The target was a bacterial protein containing a DUF6455 domain. Its binding site was largely helical, mixing charged and hydrophobic side chains beside a short stretch of loop.

Target sequence: MPLLSLYKRMMRKADLMERMIDTVDVRDALETRADHANVLRRAANRCMTCAEPDACQSWLAEHDHADEAPGYCRNHDMFERLKHDIEAERLTHA

Starting antibody Fv: VH: QVQLQQSGPRLVRPSQTLSLTCAISGDSVNNKRNIWSWIRQSPSRGLEWLGRTTKRLFAPNDYAVSVKSRITVNPDTSRNQFTLQLNSVTPEDTALYYCARLEYGGGIKEIWGQGTLVTVSS VL: QSALTQPASVSGSPGQSITISCTGTSSDVGDGDPVSWYQQHPDKAPKVLLYENSYRPSGVSSRFSGSKSGNTASLTISGLQAEDQADYHCSSDDDFGRPVFGGGTKLTVL

All structures and changes in binding described here were computed, not measured. Numbering runs sequentially along each chain, without an antibody scheme. Binder residues are marked VH or VL, and unmarked residues are the target's.

The first step, VL D93E, lengthened a CDR-L3 aspartate that only grazed K8. The variant was predicted to be about as tight a binder as the start, which remained the current lead. The glutamate formed a salt bridge with R12, but VH R56 lost its hydrogen bond to the D15 backbone, possibly cancelling any benefit.

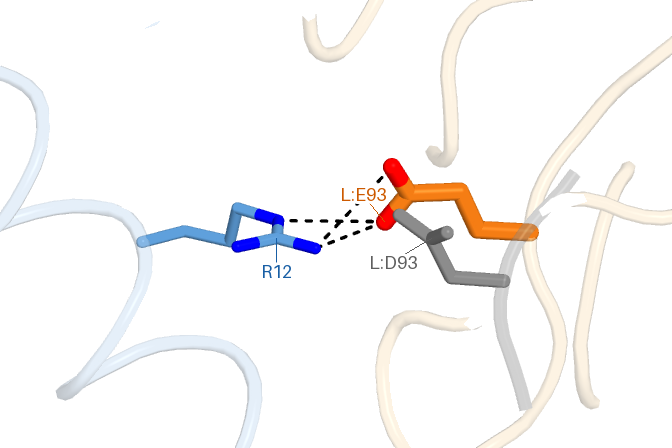
VL D93E near R12, with the old side chain gray, the new one orange and the target blue. These views use one predicted model apiece and draw its polar contacts as dashes; some don't hold up in repeat predictions, and the text doesn't count them.

VH L57W replaced a CDR-H2 leucine that lay against E18 and L40. This sequence bound more tightly in the prediction and became the current lead. Tryptophan kept those contacts and the backbone hydrogen bond to E18 while reaching R27, L30 and E31, so its broad ring probably buried more surface.

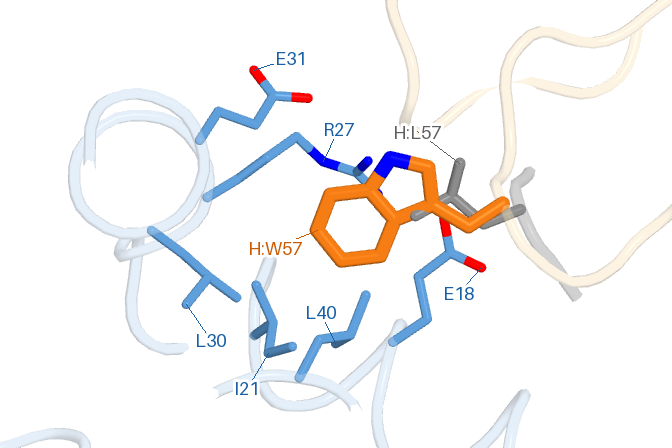
VH L57W among E18, R27, L30, E31 and L40.

VL D95Y removed an aspartate that touched L4 and formed a salt bridge with K8. Predicted binding was stronger, and the substitution was kept. Tyrosine rested against both residues, perhaps exploiting the hydrocarbon stem of the lysine.

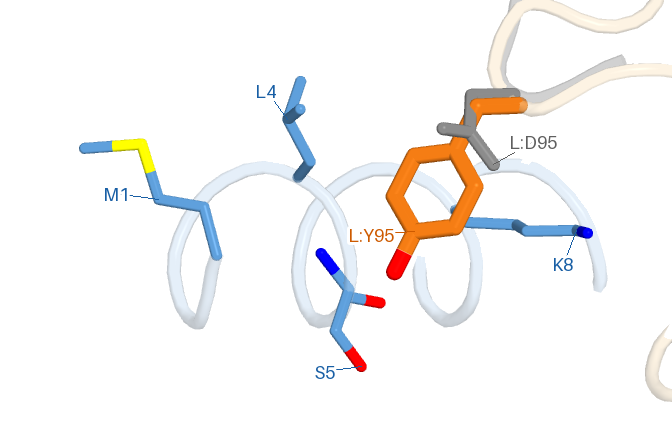
VL D95Y beside L4, S5 and K8.

VH F58Y + VL E52H + VL Y95I + VL F96M altered residues contacting, respectively, A14, M17 and E18; R19, Q57 and A61; L4 and K8; and L4. The result was a far looser predicted binder and was discarded. It could not be placed reliably on the target, leaving the cause unresolved.

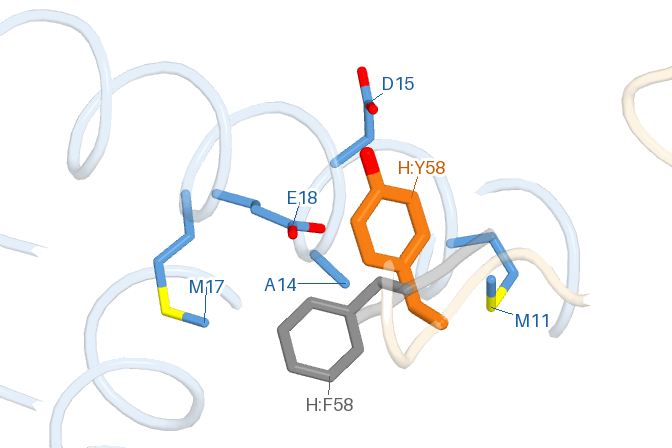
VH F58Y, laid onto the earlier design's pose, near A14, M17 and E18.

VH W57L withdrew the ring lying against E18, R27, E31 and L40. The sequence was modelled to bind more loosely, so tryptophan stayed. Leucine reached only E18 and L40, suggesting that the wider coverage mattered in this design.

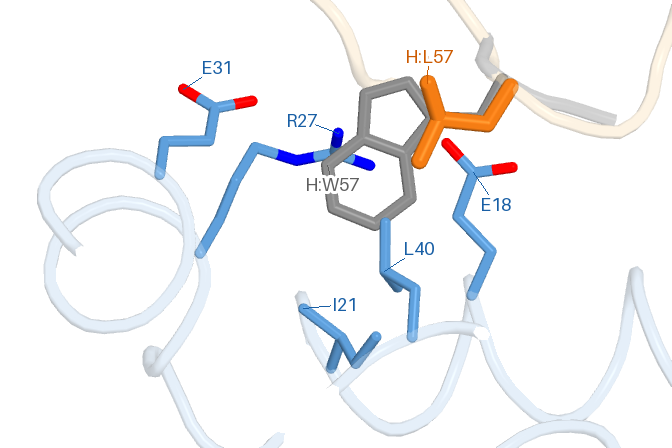
VH W57L among E18, R27, E31 and L40.

Next came VH Y104R + VH G107N + VL P34L + VL E52A. The tyrosine had brushed D15 and R19, the glycine had no steady partner, and the proline grazed Q57, whereas the glutamate paired with R19, hydrogen-bonded to Q57 and touched A61. Computed binding was stronger, and all four were carried forward. VL L34 packed against Q57 and VH N107 against H63 and D64, while VH R104 and VL A52 made only glancing contact. The backbones of VL S26 and VL S27 gained hydrogen bonds to K8. No single substitution could be credited.

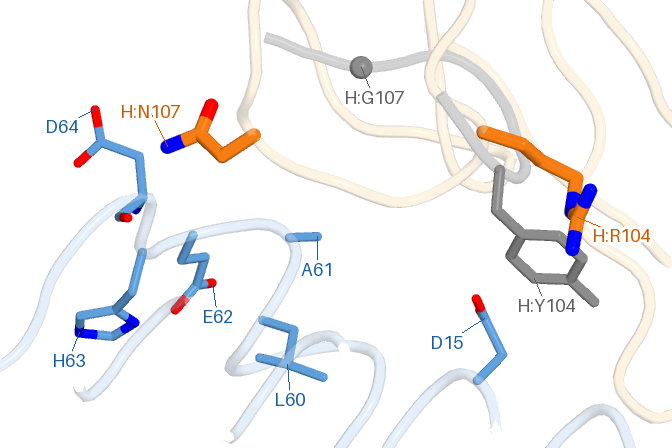
VH G107N + VH Y104R near D15, H63 and D64, with the old binder laid onto the new pose.

VL Y95D took away the ring resting on L4 and K8. The variant was predicted to be about as tight a binder as the current lead, which was retained. Aspartate still touched L4 and regained the K8 salt bridge, so charge pairing apparently served as well as aromatic packing in this background.

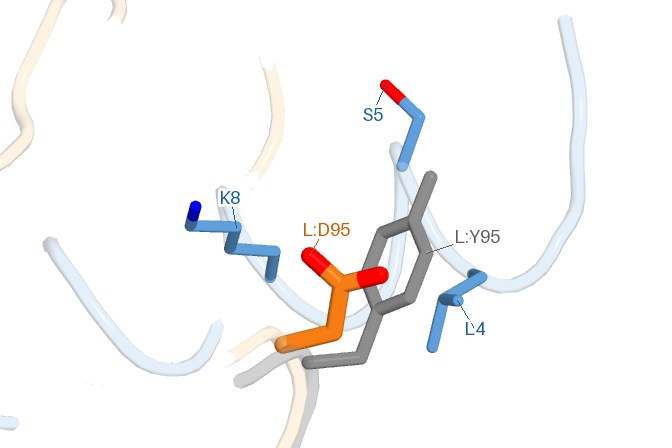
VL Y95D beside L4, S5 and K8.

VH F58M + VL D28R + VL Y55V + VL F96P changed residues touching, respectively, A14, M17 and E18; K8, faintly; A61 and E62; and L4 and Y7. The sequence bound more loosely in the prediction and was dropped. Methionine traded M17 for D15, arginine found no steady partner, valine only skimmed A61, and proline lost L4. Removing three aromatic rings plausibly cost packing, although their effects were not separated.

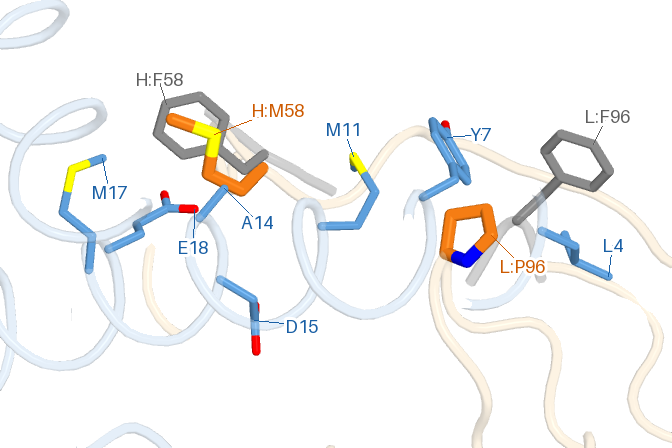
VH F58M + VL F96P near L4, Y7, A14, M17 and E18.

VH W57L + VH R104Y + VL D33S + VL Y95D replaced the broadly packed tryptophan, an arginine grazing R19, an aspartate paired with K8, and the tyrosine on L4 and K8. Predicted binding was far weaker, and the set was rejected. The new tyrosine met D15, but leucine lost R27, L30 and E31, serine offered K8 only a hydrogen bond, and VL D95 formed no salt bridge. Losses at separate patches may have compounded.

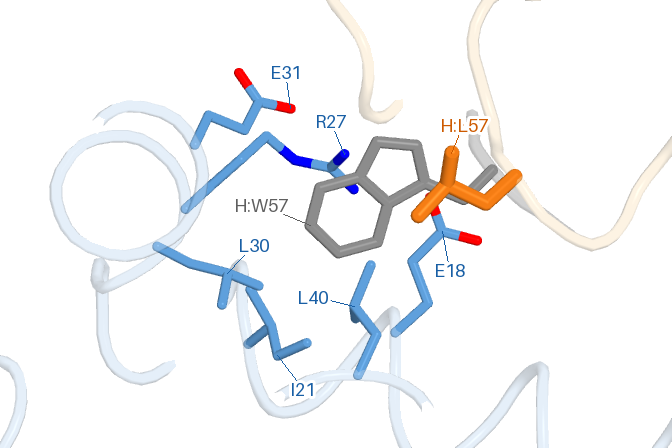
VH W57L among E18, R27, L30, E31 and L40.

VH G105R added a side chain to a CDR-H3 glycine whose backbone hydrogen-bonded to R19. The variant roughly matched the current lead in predicted affinity and was not adopted. Arginine lay against D22 and T23, but the R19 bond and some contacts elsewhere disappeared, suggesting an even trade.

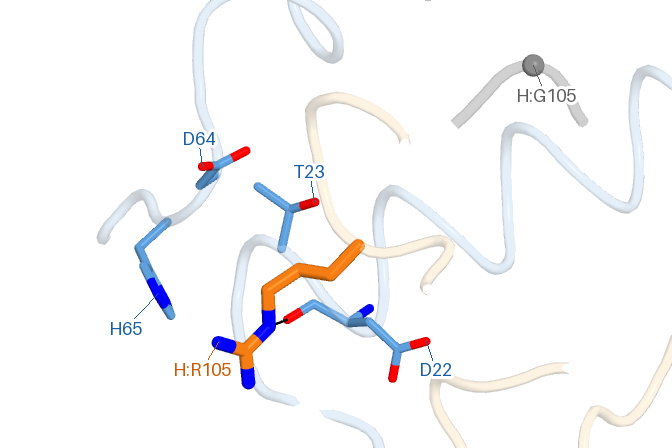
VH G105R near D22 and T23, with the old binder laid onto the new pose.

VH N107G removed the asparagine lying against H63 and D64. This sequence was computed to bind more tightly and became the current lead. Glycine barely met the target, but neighbouring VH G106 gained a backbone hydrogen bond to R19. A less crowded, more flexible loop may have settled better, and the earlier combination had perhaps succeeded despite its asparagine.

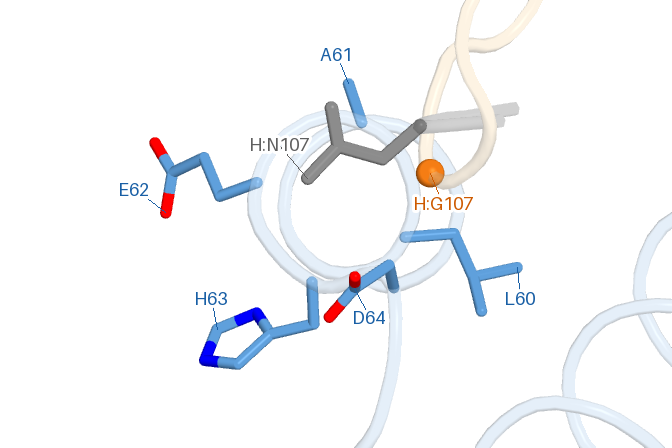
VH N107G beside L60, A61, H63 and D64.

VH W57L was then applied to this lead, where tryptophan covered E18, R27, E31 and L40. Modelled binding was about the same, and tryptophan was retained. Leucine held only E18, so its contacts did not explain the tie, though a new salt bridge between VH E103 and R19 might have compensated.

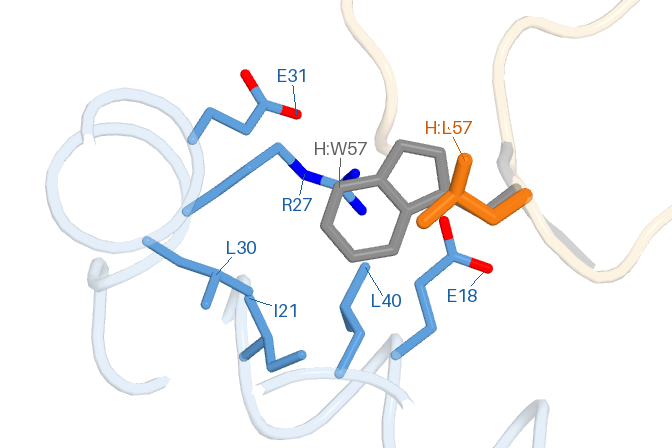
VH W57L with E18, I21, R27, E31 and L40.

VH W57E put an acid on the same patch. The result was a far looser predicted binder and was set aside. Glutamate kept the backbone bond to E18 but packed only against L40, and VH R56 lost its salt bridges to E18 and D22. Since the smaller leucine had just been tolerated, negative charge near E18 and E31 was the likelier problem.

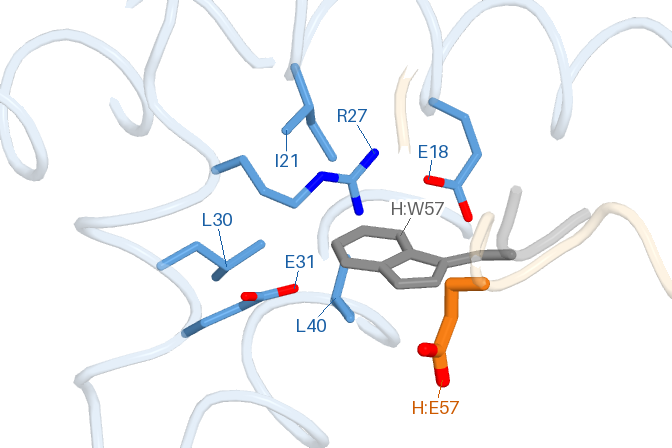
VH W57E among E18, R27, E31 and L40.

VH G105Y exchanged a glycine bonded to R19 for an aromatic residue. The sequence bound with essentially unchanged predicted tightness and was not kept. Tyrosine hydrogen-bonded to D15 and touched L16, R19 and L60, gains probably offset by the loop's lost backbone bonds to R19.

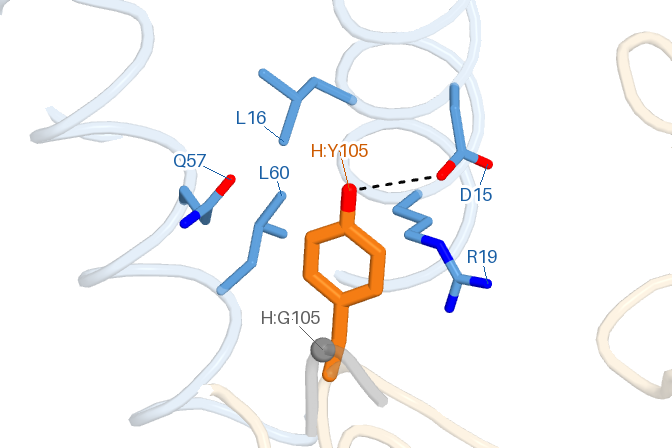
VH G105Y near D15, L16, R19 and L60.

VH R56Y removed the arginine that bridged E18 and D22 while lying near the like-charged R27. Computed binding was far weaker, so arginine stayed. Tyrosine touched E18 and hydrogen-bonded to the A14 and D15 backbones, and the pose shifted. Neutral hydrogen bonds apparently could not replace the charge pairing.

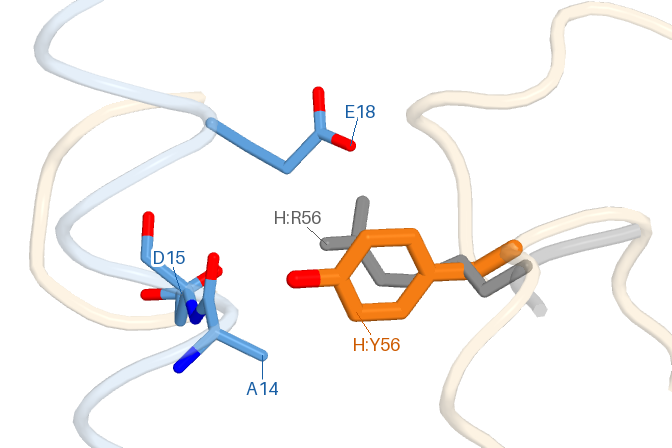
VH R56Y near A14, D15 and E18, with the old binder laid onto the new pose.

VH G107F enlarged the glycine that skimmed L60, A61, H63 and D64. The variant was predicted to be a looser binder than the current lead and was dropped. The ring met R19 and D22, but VH G105 and VH G106 lost their bonds to R19, again suggesting that a side chain here disturbed the loop.

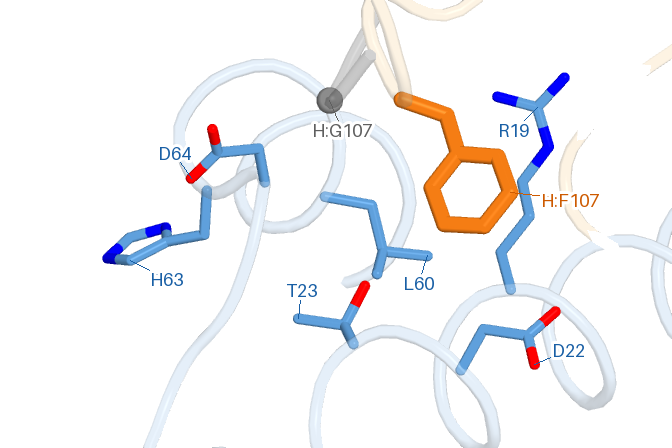
VH G107F near R19, D22, H63 and D64.

VL Y55F removed the hydroxyl from a CDR-L2 tyrosine that lay on A61 and E62 and hydrogen-bonded to the latter. The sequence was expected to bind about as tightly, leaving the current lead in place. Phenylalanine lost that bond but kept the packing and added S58, so the hydroxyl seemed dispensable.

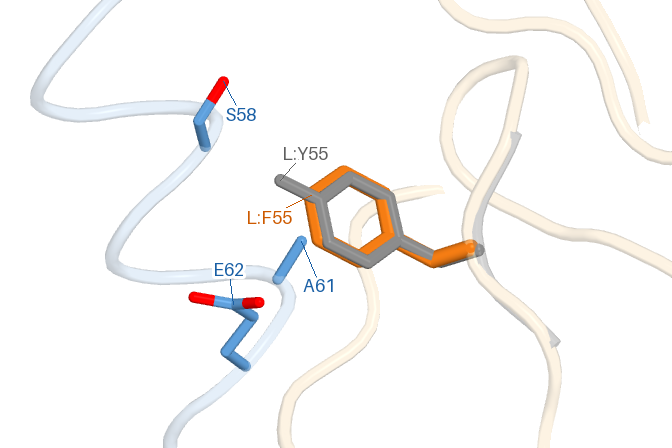
VL Y55F beside S58, A61 and E62.

The best design overall carried VH L57W + VH Y104R + VL P34L + VL E52A + VL D95Y and was predicted to bind far more tightly than the start, with a confidently modelled interface.

Final sequence: VH: QVQLQQSGPRLVRPSQTLSLTCAISGDSVNNKRNIWSWIRQSPSRGLEWLGRTTKRWFAPNDYAVSVKSRITVNPDTSRNQFTLQLNSVTPEDTALYYCARLERGGGIKEIWGQGTLVTVSS VL: QSALTQPASVSGSPGQSITISCTGTSSDVGDGDLVSWYQQHPDKAPKVLLYANSYRPSGVSSRFSGSKSGNTASLTISGLQAEDQADYHCSSDDYFGRPVFGGGTKLTVL

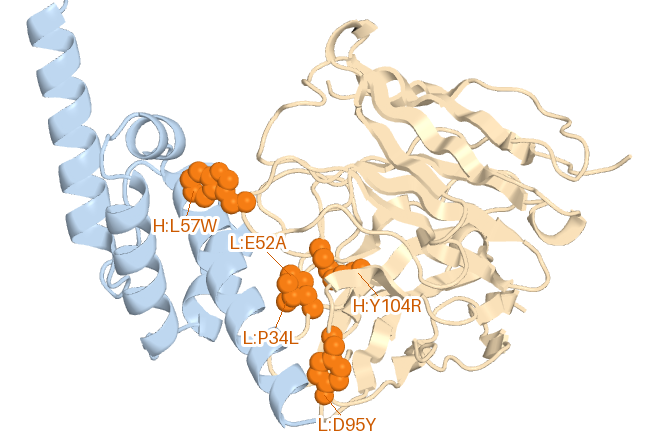
The final complex, with the target pale blue, the binder pale orange and side chains differing from the start as orange spheres.

The predictions favoured an interface anchored by CDR-H2, with arginine at VH 56 to pair with E18 and D22 and a hydrophobic residue at VH 57, where tryptophan matched or surpassed leucine. Phenylalanine at VH 58 covered A14 and M17, although it was varied only in combinations. In CDR-H3, glycine was preferred at VH 107, probably letting the neighbouring backbone engage R19, and larger residues at VH 105 brought no net gain.

On the light chain, the favoured design met K8 with aspartate at VL 33, and L4 and K8 with tyrosine at VL 95, where aspartate later did about as well. Either tyrosine or phenylalanine at VL 55 suited A61 and E62. VH R104, VL L34 and VL A52 were supported only as a group. The predictions disfavoured an acid at VH 57, loss of the arginine at VH 56, bulk at VH 107, and removing several interface aromatics at once.